The target was a DUF1016 N-terminal domain-containing protein from Plebeiobacterium sediminum.

Target sequence: MKRTQIKAVLSANKEVILLYWEIGKELYEKQENEGWGNSVVDSLEKDLIAEFPDLKGFSRRNLFYMKGFYSFYQSDFEKVQQLVAQIPWGHNILIYSKSNSIDEALFYLSETIENNWSRSILDM

Starting nanobody, numbered sequentially along the chain: QVQLQESGGGLVQAGGSLRLSCAVSGIIVSKNIMYWYRQAPGKQRELVAIILRKGITLYADSAKGRFTISRDNTKNTVYLQMDNLKPEDTAVYYCNALYGNRDYWGQGTQVTVSS

Co-folded model of the target and the binder:
């Protein structure tokens, strides 16, 4: 029952996580390929707010999290895509931020899904 | 050393069933995330199914309702039960694990589904 309830809440989350992955990819590639540094995030924030003024989640801070999300997983995203889509964005931020390797991230992802870990448990 | 060896592939008529096996050595299947992937000719490799350490299973949309990943911890073996097979399921099926930050793949087993 609680697993089913969690799946229902998290099913709406998938599209958000995949969108944030794509935004993070764009930010990362512009920074690495064009040498724009942190100004890429400011430029994209401005463009996203202008293009999509009704959408939430495009703050400067959150755009940096999206870039970090992509930067951490990159080609390993194939291994984690189905897992990261099962948990909220805040959990995903904590996991990639505290992990030093894909093995460690997979451990936290798996444990979060299977044990229904809160953010405070993850942060420990 | 980690080794993965798939078996159980073959030719089957549409609507039929096959059970794939993946014999694993060098890692314990119940302590690792185990994956099934497949690759059809001329296509990119795609995820089929995942079994997590405590047994929660996740499936790609193409596999949901027809395929079941499972394991036998005493034999250190992972299975993929494939039911109601369709010609588009024709592919080489690979067992996979990421361990010690390295990807380990079996050699694959061919599944061919005829119409």
């Amino acid at each position: 029952m609680k697993r089913t309830q969690i799946k229902a809440v998290l099913s709406a989350n998938k599209e958000v996580i995949l969108l944030y992955w794509e935004i993070g990819k764009e930010l990362y590639e512009k920074q690495e390929n064009e040498g724009w540094g942190n100004s890429v995030v400011d430029s994209l924030e401005k463009d996203l707010i202008a293009e999509f003024p009704d959408l939430k989640g495009f703050s400067r801070r959150n755009l940096f999290y999206m870039k970090g999300f992509y930067s951490f997983y990159q080609s390993d995203f194939e291994k984690v895509q189905q897992l990261v889509a099962q948990i909220p964005w805040g959990h995903n931020i904590l996991i990639y931020s505290k992990s030093n390797s894909i093995d460690e991230a997979l451990f936290y992802l798996s444990e979060t899904i299977e044990n229904n870990w809160s953010r405070s448990i993850l942060d420990m | 050393q980690v080794q993965l060896q798939e078996s159980g592939g073959g030719l089957v008529q549409a609507g039929g069933s096959l059970r794939l096996s993946c014999a694993v050595s060098g890692i314990i299947v119940s302590k690792n995330i185990m994956y099934w992937y497949r690759q059809a000719p001329g296509k990119q490799r795609e995820l089929v199914a995942i079994i997590l350490r405590k047994g929660i299973t996740l499936y790609a949309d193409s596999a949901k309702g027809r395929f079941t990943i499972s394991r036998d911890n005493t034999k250190n073996t992972v299975y993929l039960q494939m039911d109601n097979l369709k010609p588009e399921d024709t592919a080489v099926y690979y067992c996979n694990a990421l361990y010690g930050n390295r990807d380990y793949w079996g050699q694959g087993t061919q599944v061919t589904v005829s119409s």

All structures and effects below were computed, and none was confirmed by experiment.

## Mutant 1

Y35I/L52Y/I56H greatly reduced predicted binding. In the parent, CDR1 residue Y35 hydrogen-bonded to the backbone of target K79, while L52 and I56 in CDR2 lay against target I113 and E114. The mutant could not be placed reliably, so no single change could be blamed. The starting design remained the parent.

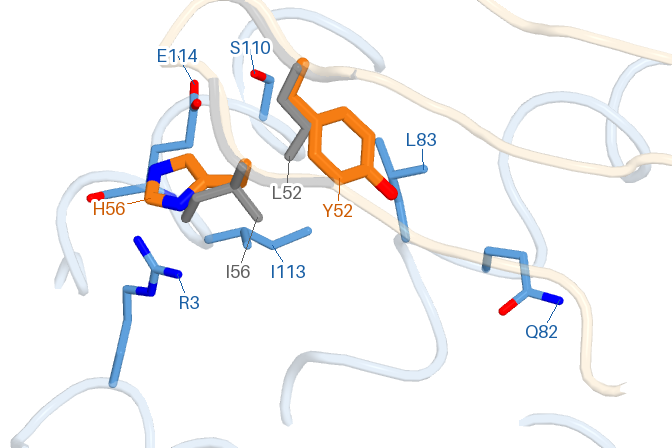
L52Y and I56H overlaid on the parent's pose near target L83, I113 and E114, with old side chains gray, new ones orange and target residues blue. The close-ups each come from a single predicted structure, whose polar contacts are dashed; some don't hold up in repeat predictions, and the text doesn't count them.

## Mutant 2

R53P, in CDR2, improved predicted binding. The arginine had touched target F107 and formed a salt bridge with E111, whereas proline only grazed S110 and E114. Contacts did not explain the gain, though proline may have stiffened the loop in a useful shape. This mutant became the parent.

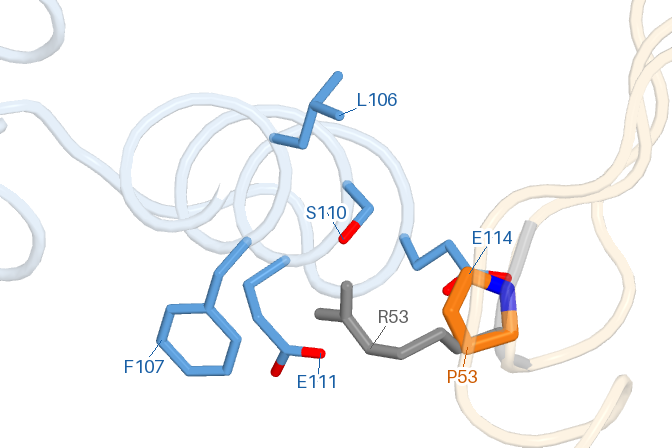
R53P beside target F107, S110, E111 and E114.

## Mutant 3

The CDR3 mutant N96I/G100R/D103L ranked far worse and was dropped. Binder N96 had hydrogen-bonded to target K79, and binder D103 had formed a salt bridge with it. Their hydrophobic replacements could do neither, a plausible cause, but the model found no dependable binding position.

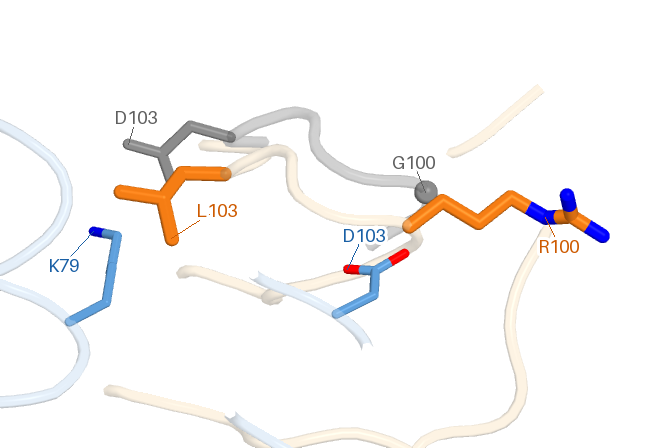
D103L and G100R overlaid on the parent's pose near target K79 and D103.

## Mutant 4

With N96Q alone, predicted binding was weaker. The hydrogen bond to target K79 gave way to a faint contact, suggesting that the same amide on a longer side chain was poorly placed. The parent kept N96.

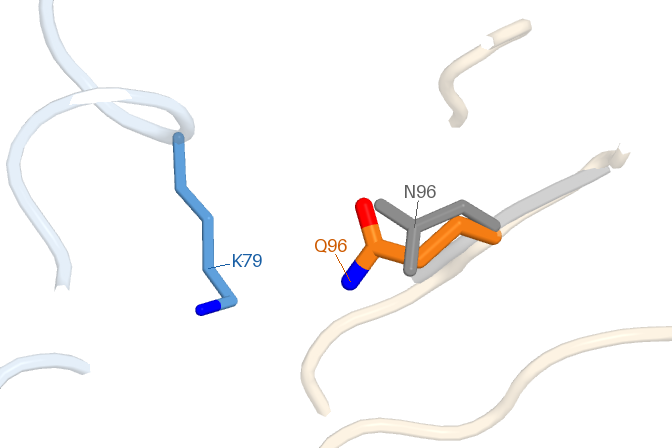
N96Q next to target K79.

## Mutant 5

I56T was predicted to bind more tightly. Threonine gave up isoleucine's contact with target I113, kept its own backbone hydrogen bond to E114, and added a side-chain bond to that glutamate. A small hydroxyl group apparently suited this acidic neighbor, and the change was carried forward.

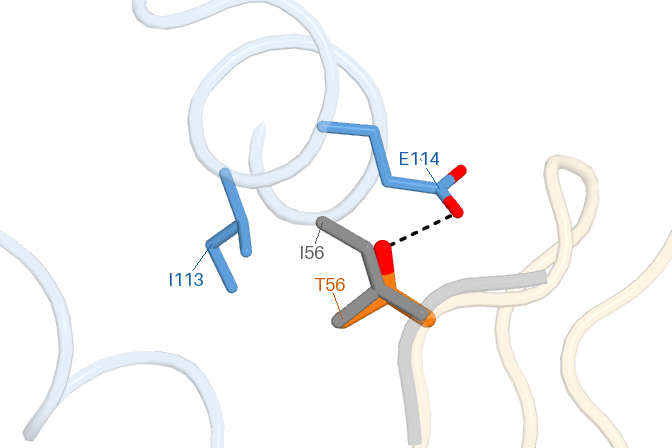
I56T with target I113 and E114.

## Mutant 6

The predicted effect of I33L/K54V/D103T was strongly negative. Binder I33 had rested against target L106 and S110, K54 had hydrogen-bonded to N115, and binder D103 had paired with target K79. Losing those polar side chains may have mattered, but the complex was too uncertain to say. The parent was retained.

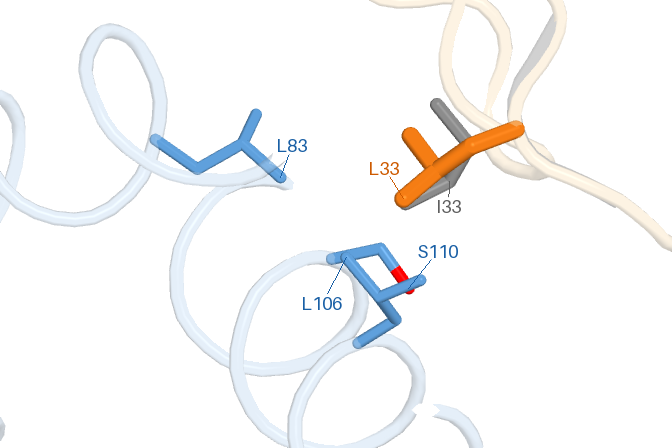
I33L overlaid on the parent's pose near target L83, L106 and S110.

## Mutant 7

R102I left predicted binding essentially unchanged. Neither side chain at this CDR3 position touched the target consistently, which probably explained the indifference. The change was not kept.

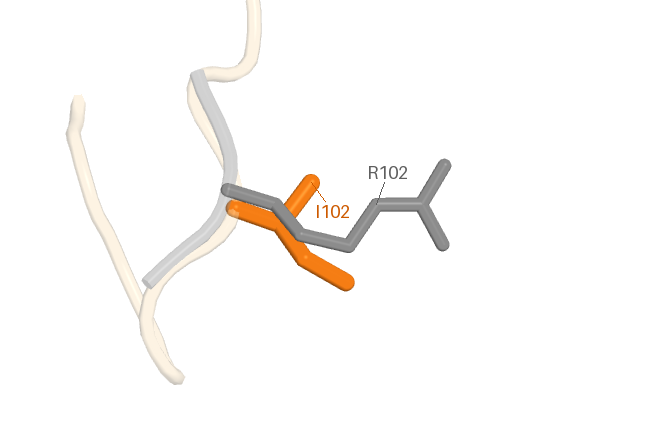
R102I, with no target residue near enough to draw.

## Mutant 8

G100R ranked level with the parent and was not adopted. This position bonded to target D103 through its backbone, which arginine could still do, but the new charge formed no salt bridge. The result suggested that G100R alone did not account for mutant 3.

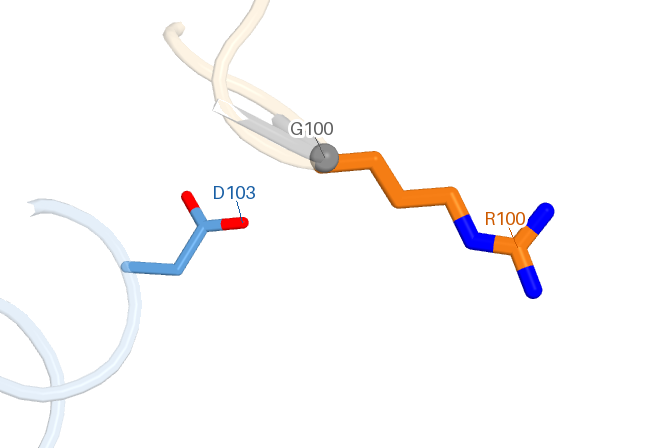
G100R beside target D103.

## Mutant 9

Predicted binding fell sharply with I33E/L52F/L98I. Binder I33 and L98 had both leaned on target L106, and L52 had sat among L83, S110, I113 and E114. Adding charge and reshaping side chains could have disrupted this largely nonpolar packing, although no trustworthy complex emerged to show it. The parent stayed.

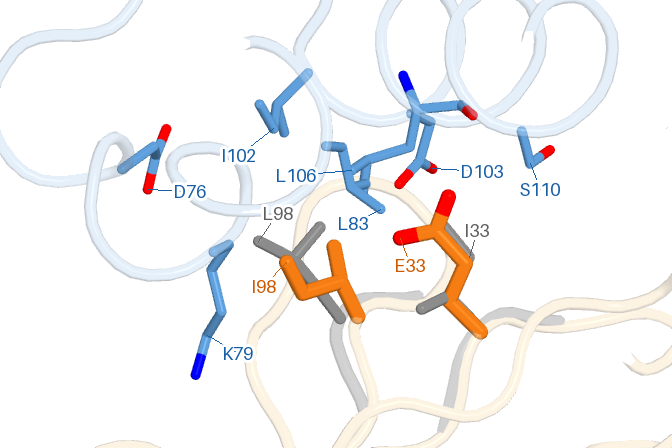
L98I and I33E overlaid on the parent's pose near target I102, L106 and S110.

## Mutant 10

L98G was predicted to bind more weakly and was discarded. Leucine had covered target I102 and L106, which glycine could not reach, and nearby binder N101 also lost contacts. This hydrophobic patch appeared to favor a substantial side chain.

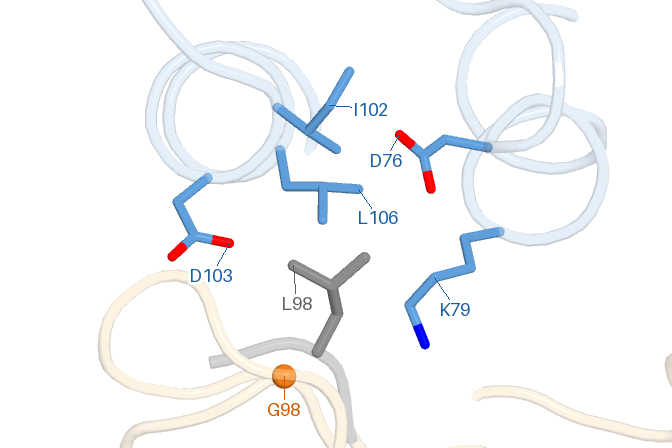
L98G near target K79, I102 and L106.

## Mutant 11

K54Q/T56V/N96G ranked far below the parent and was set aside. It altered the side chains that had hydrogen-bonded to target N115, E114 and K79, respectively. Valine and glycine could not supply such bonds, but without a credible binding position their individual costs were unknown.

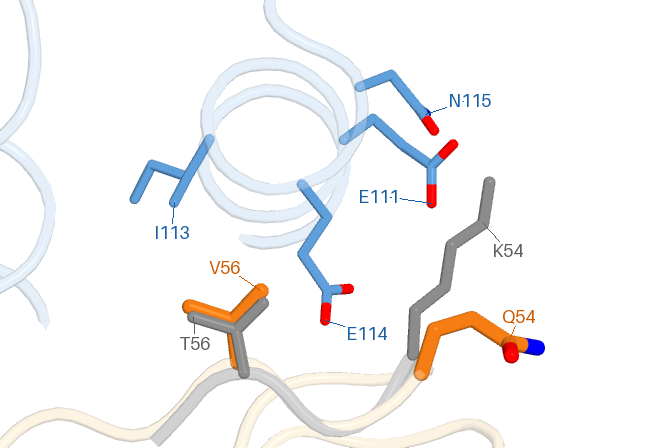
K54Q and T56V overlaid on the parent's pose near target E114 and N115.

## Mutant 12

For L52I/P53A/L58Q, predicted binding was much weaker. The changes reshaped binder L52 beside target I113 and E114, removed the proline, and replaced the leucine touching target Q86. The model could not settle on an interface, leaving the cause unresolved. None was kept.

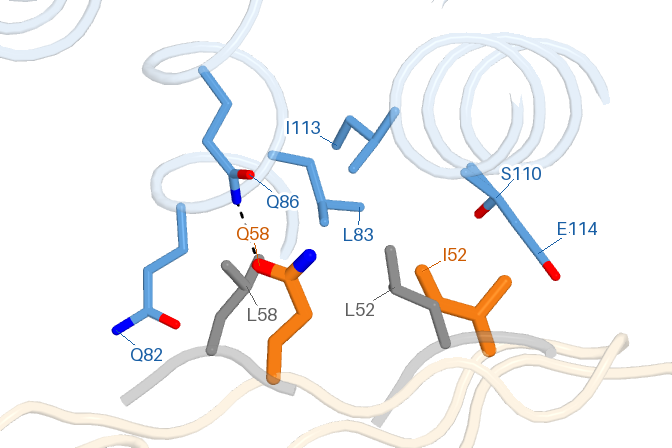
L52I and L58Q near target Q86, I113 and E114.

## Mutant 13

Y35N/K54L/G100K had a large negative predicted effect, and the parent stood. The mutant lacked the ring that had lain against target K79 and the lysine that had bonded to N115. Position 100 had already tolerated a basic residue, making the other changes likelier causes, though the modelled complex was unreliable.

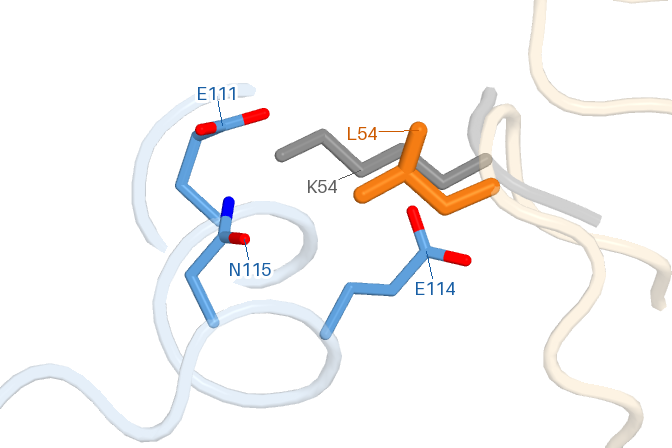
K54L near target E111, E114 and N115.

## Mutant 14

L58I made no clear difference to predicted binding. Leucine's contact with target Q86 became light touches on Q82, L83 and Q86, and binder I50 lost contact with Q82. Either isomer seemed acceptable at this CDR2 position, and the parent was unchanged.

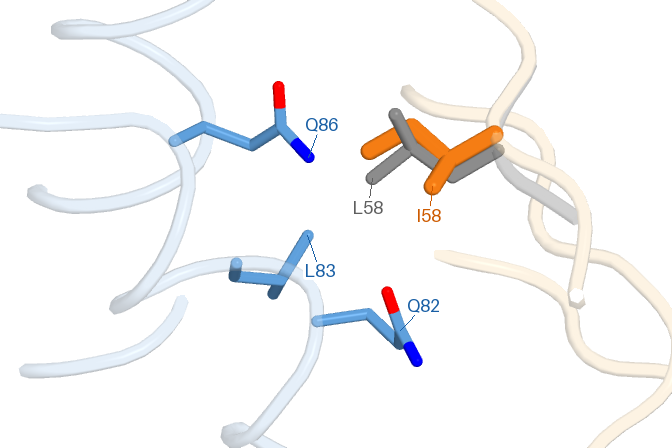
L58I with target Q82, L83 and Q86.

## Mutant 15

Predicted binding improved with L58I/N96T/L98Y. I58 touched target Q86, and T96 preserved the hydrogen bond to K79. Y98 still covered target I102 and L106, but also reached K79 and D103 and hydrogen-bonded to D76. A ring tipped with a hydroxyl plausibly suited this mixed nonpolar and charged surface. Since L58I alone had been neutral, the CDR3 changes were the likelier source of the gain, but they were not separated. All three entered the parent.

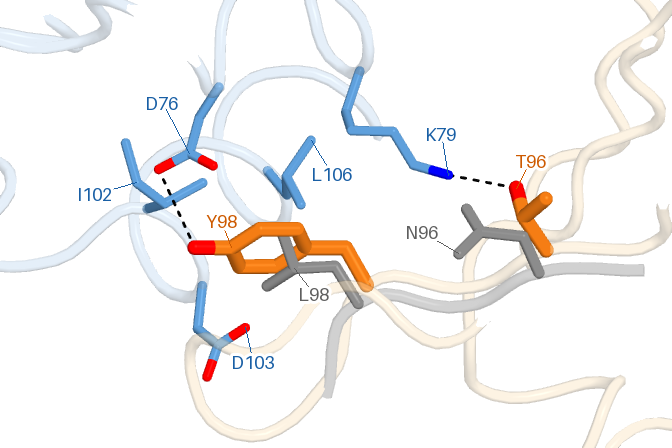
L98Y and N96T with target D76, K79, I102, D103 and L106.

## Mutant 16

I33L/Y98Q/Y99K reduced predicted binding and was not kept. Binder Q98 still touched target I102 and L106 but lost tyrosine's wider reach, including the bond to D76. L33 traded target S110 for L83, and position 99 still only brushed target D103. Losing Y98 was a likely but unisolated cause.

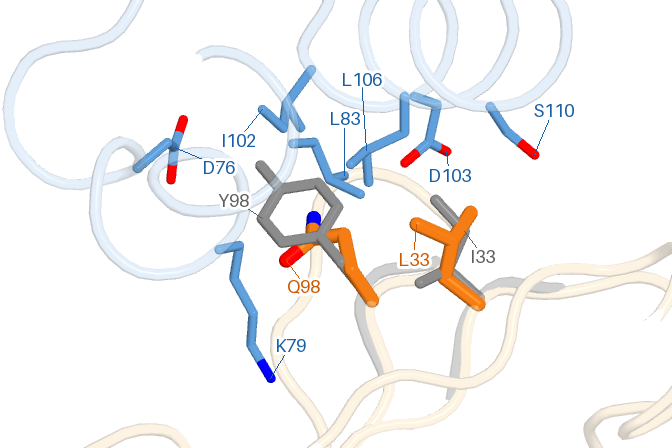
Y98Q and I33L with target D76, L83, I102, L106 and S110.

## Mutant 17

L52Y alone ranked far worse. Tyrosine still met target I113 and E114 but exchanged S110 for L83, and across the interface binder T96 lost its bond to target K79. The larger ring may have shifted the nanobody, which could also have contributed in mutants 1 and 9. Leucine was retained.

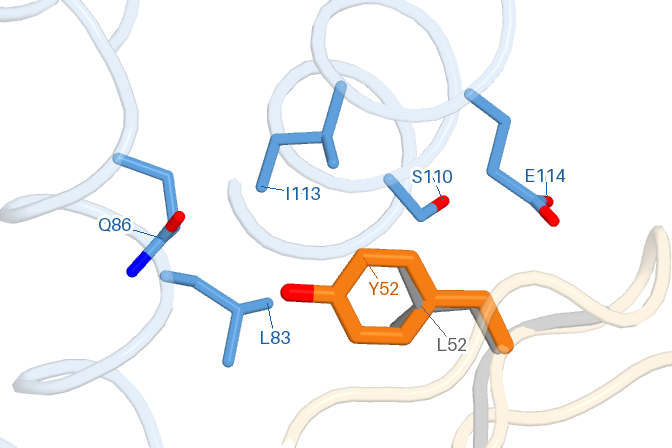
L52Y among target L83, S110, I113 and E114.

## Mutant 18

With Y35W, predicted binding was about the same. Tryptophan preserved the packing and the hydrogen bond to the backbone of target K79, and also reached L106. Either aromatic donor seemed to serve, and the extra contact brought no clear benefit. The parent kept Y35.

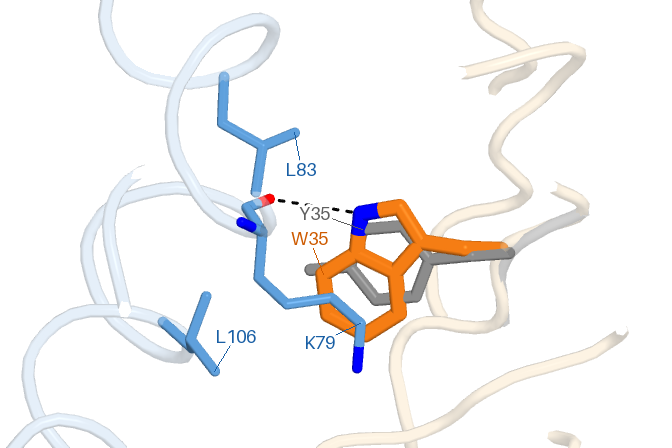
Y35W with target K79, L83 and L106.

## Mutant 19

T96L weakened predicted binding and was dropped. Leucine lost the hydrogen bond to target K79, and binder Y98 lost its bond to target D76. Together with N96Q, this suggested that position 96 needed a side chain both short and polar.

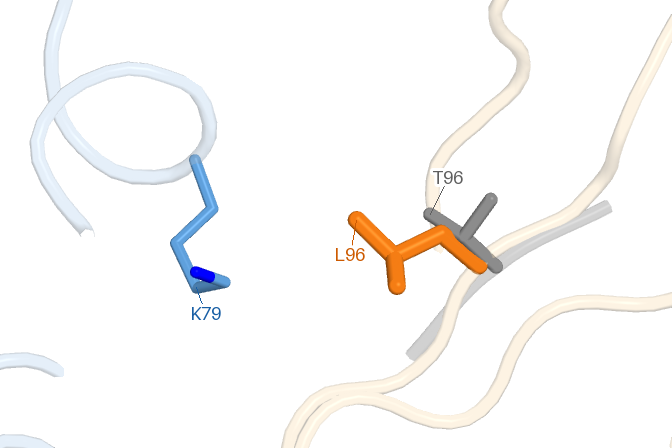
T96L beside target K79.

## What the predictions favored

The best design was mutant 15, carrying R53P/I56T/L58I/N96T/L98Y. It ranked far better than the start, and its interface was modelled with confidence.

Final sequence: QVQLQESGGGLVQAGGSLRLSCAVSGIIVSKNIMYWYRQAPGKQRELVAIILPKGTTIYADSAKGRFTISRDNTKNTVYLQMDNLKPEDTAVYYCTAYYGNRDYWGQGTQVTVSS

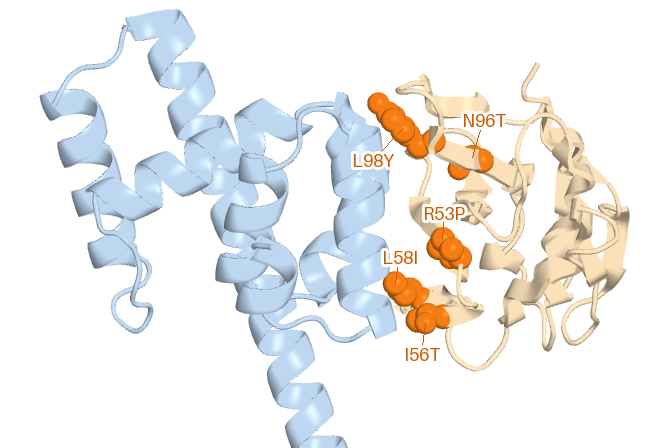
The final complex, with the target pale blue, the nanobody pale orange and side chains that differ from the start shown as orange spheres.

Around target K79, the predictions favored an aromatic hydrogen-bond donor at binder position 35 and a short polar residue at 96. Binder D103 supplied a salt bridge to that lysine, and framework R45 another to target E78, though neither binder residue was changed alone. Target I102 and L106 favored a large side chain at binder 98, with tyrosine also reaching target D76.

Around target E114, the favored CDR2 had leucine at 52, proline at 53 and threonine at 56, with backbone hydrogen bonds from positions 54 to 56. Binder positions 58, 100 and 102 tolerated the single changes tried.

The predictions argued against tyrosine at binder 52, glutamine or leucine at 96, and glycine at 98. Every mutant that replaced binder I33, K54 or D103 also ranked worse, but always with other changes present, so the case for preserving them was less certain.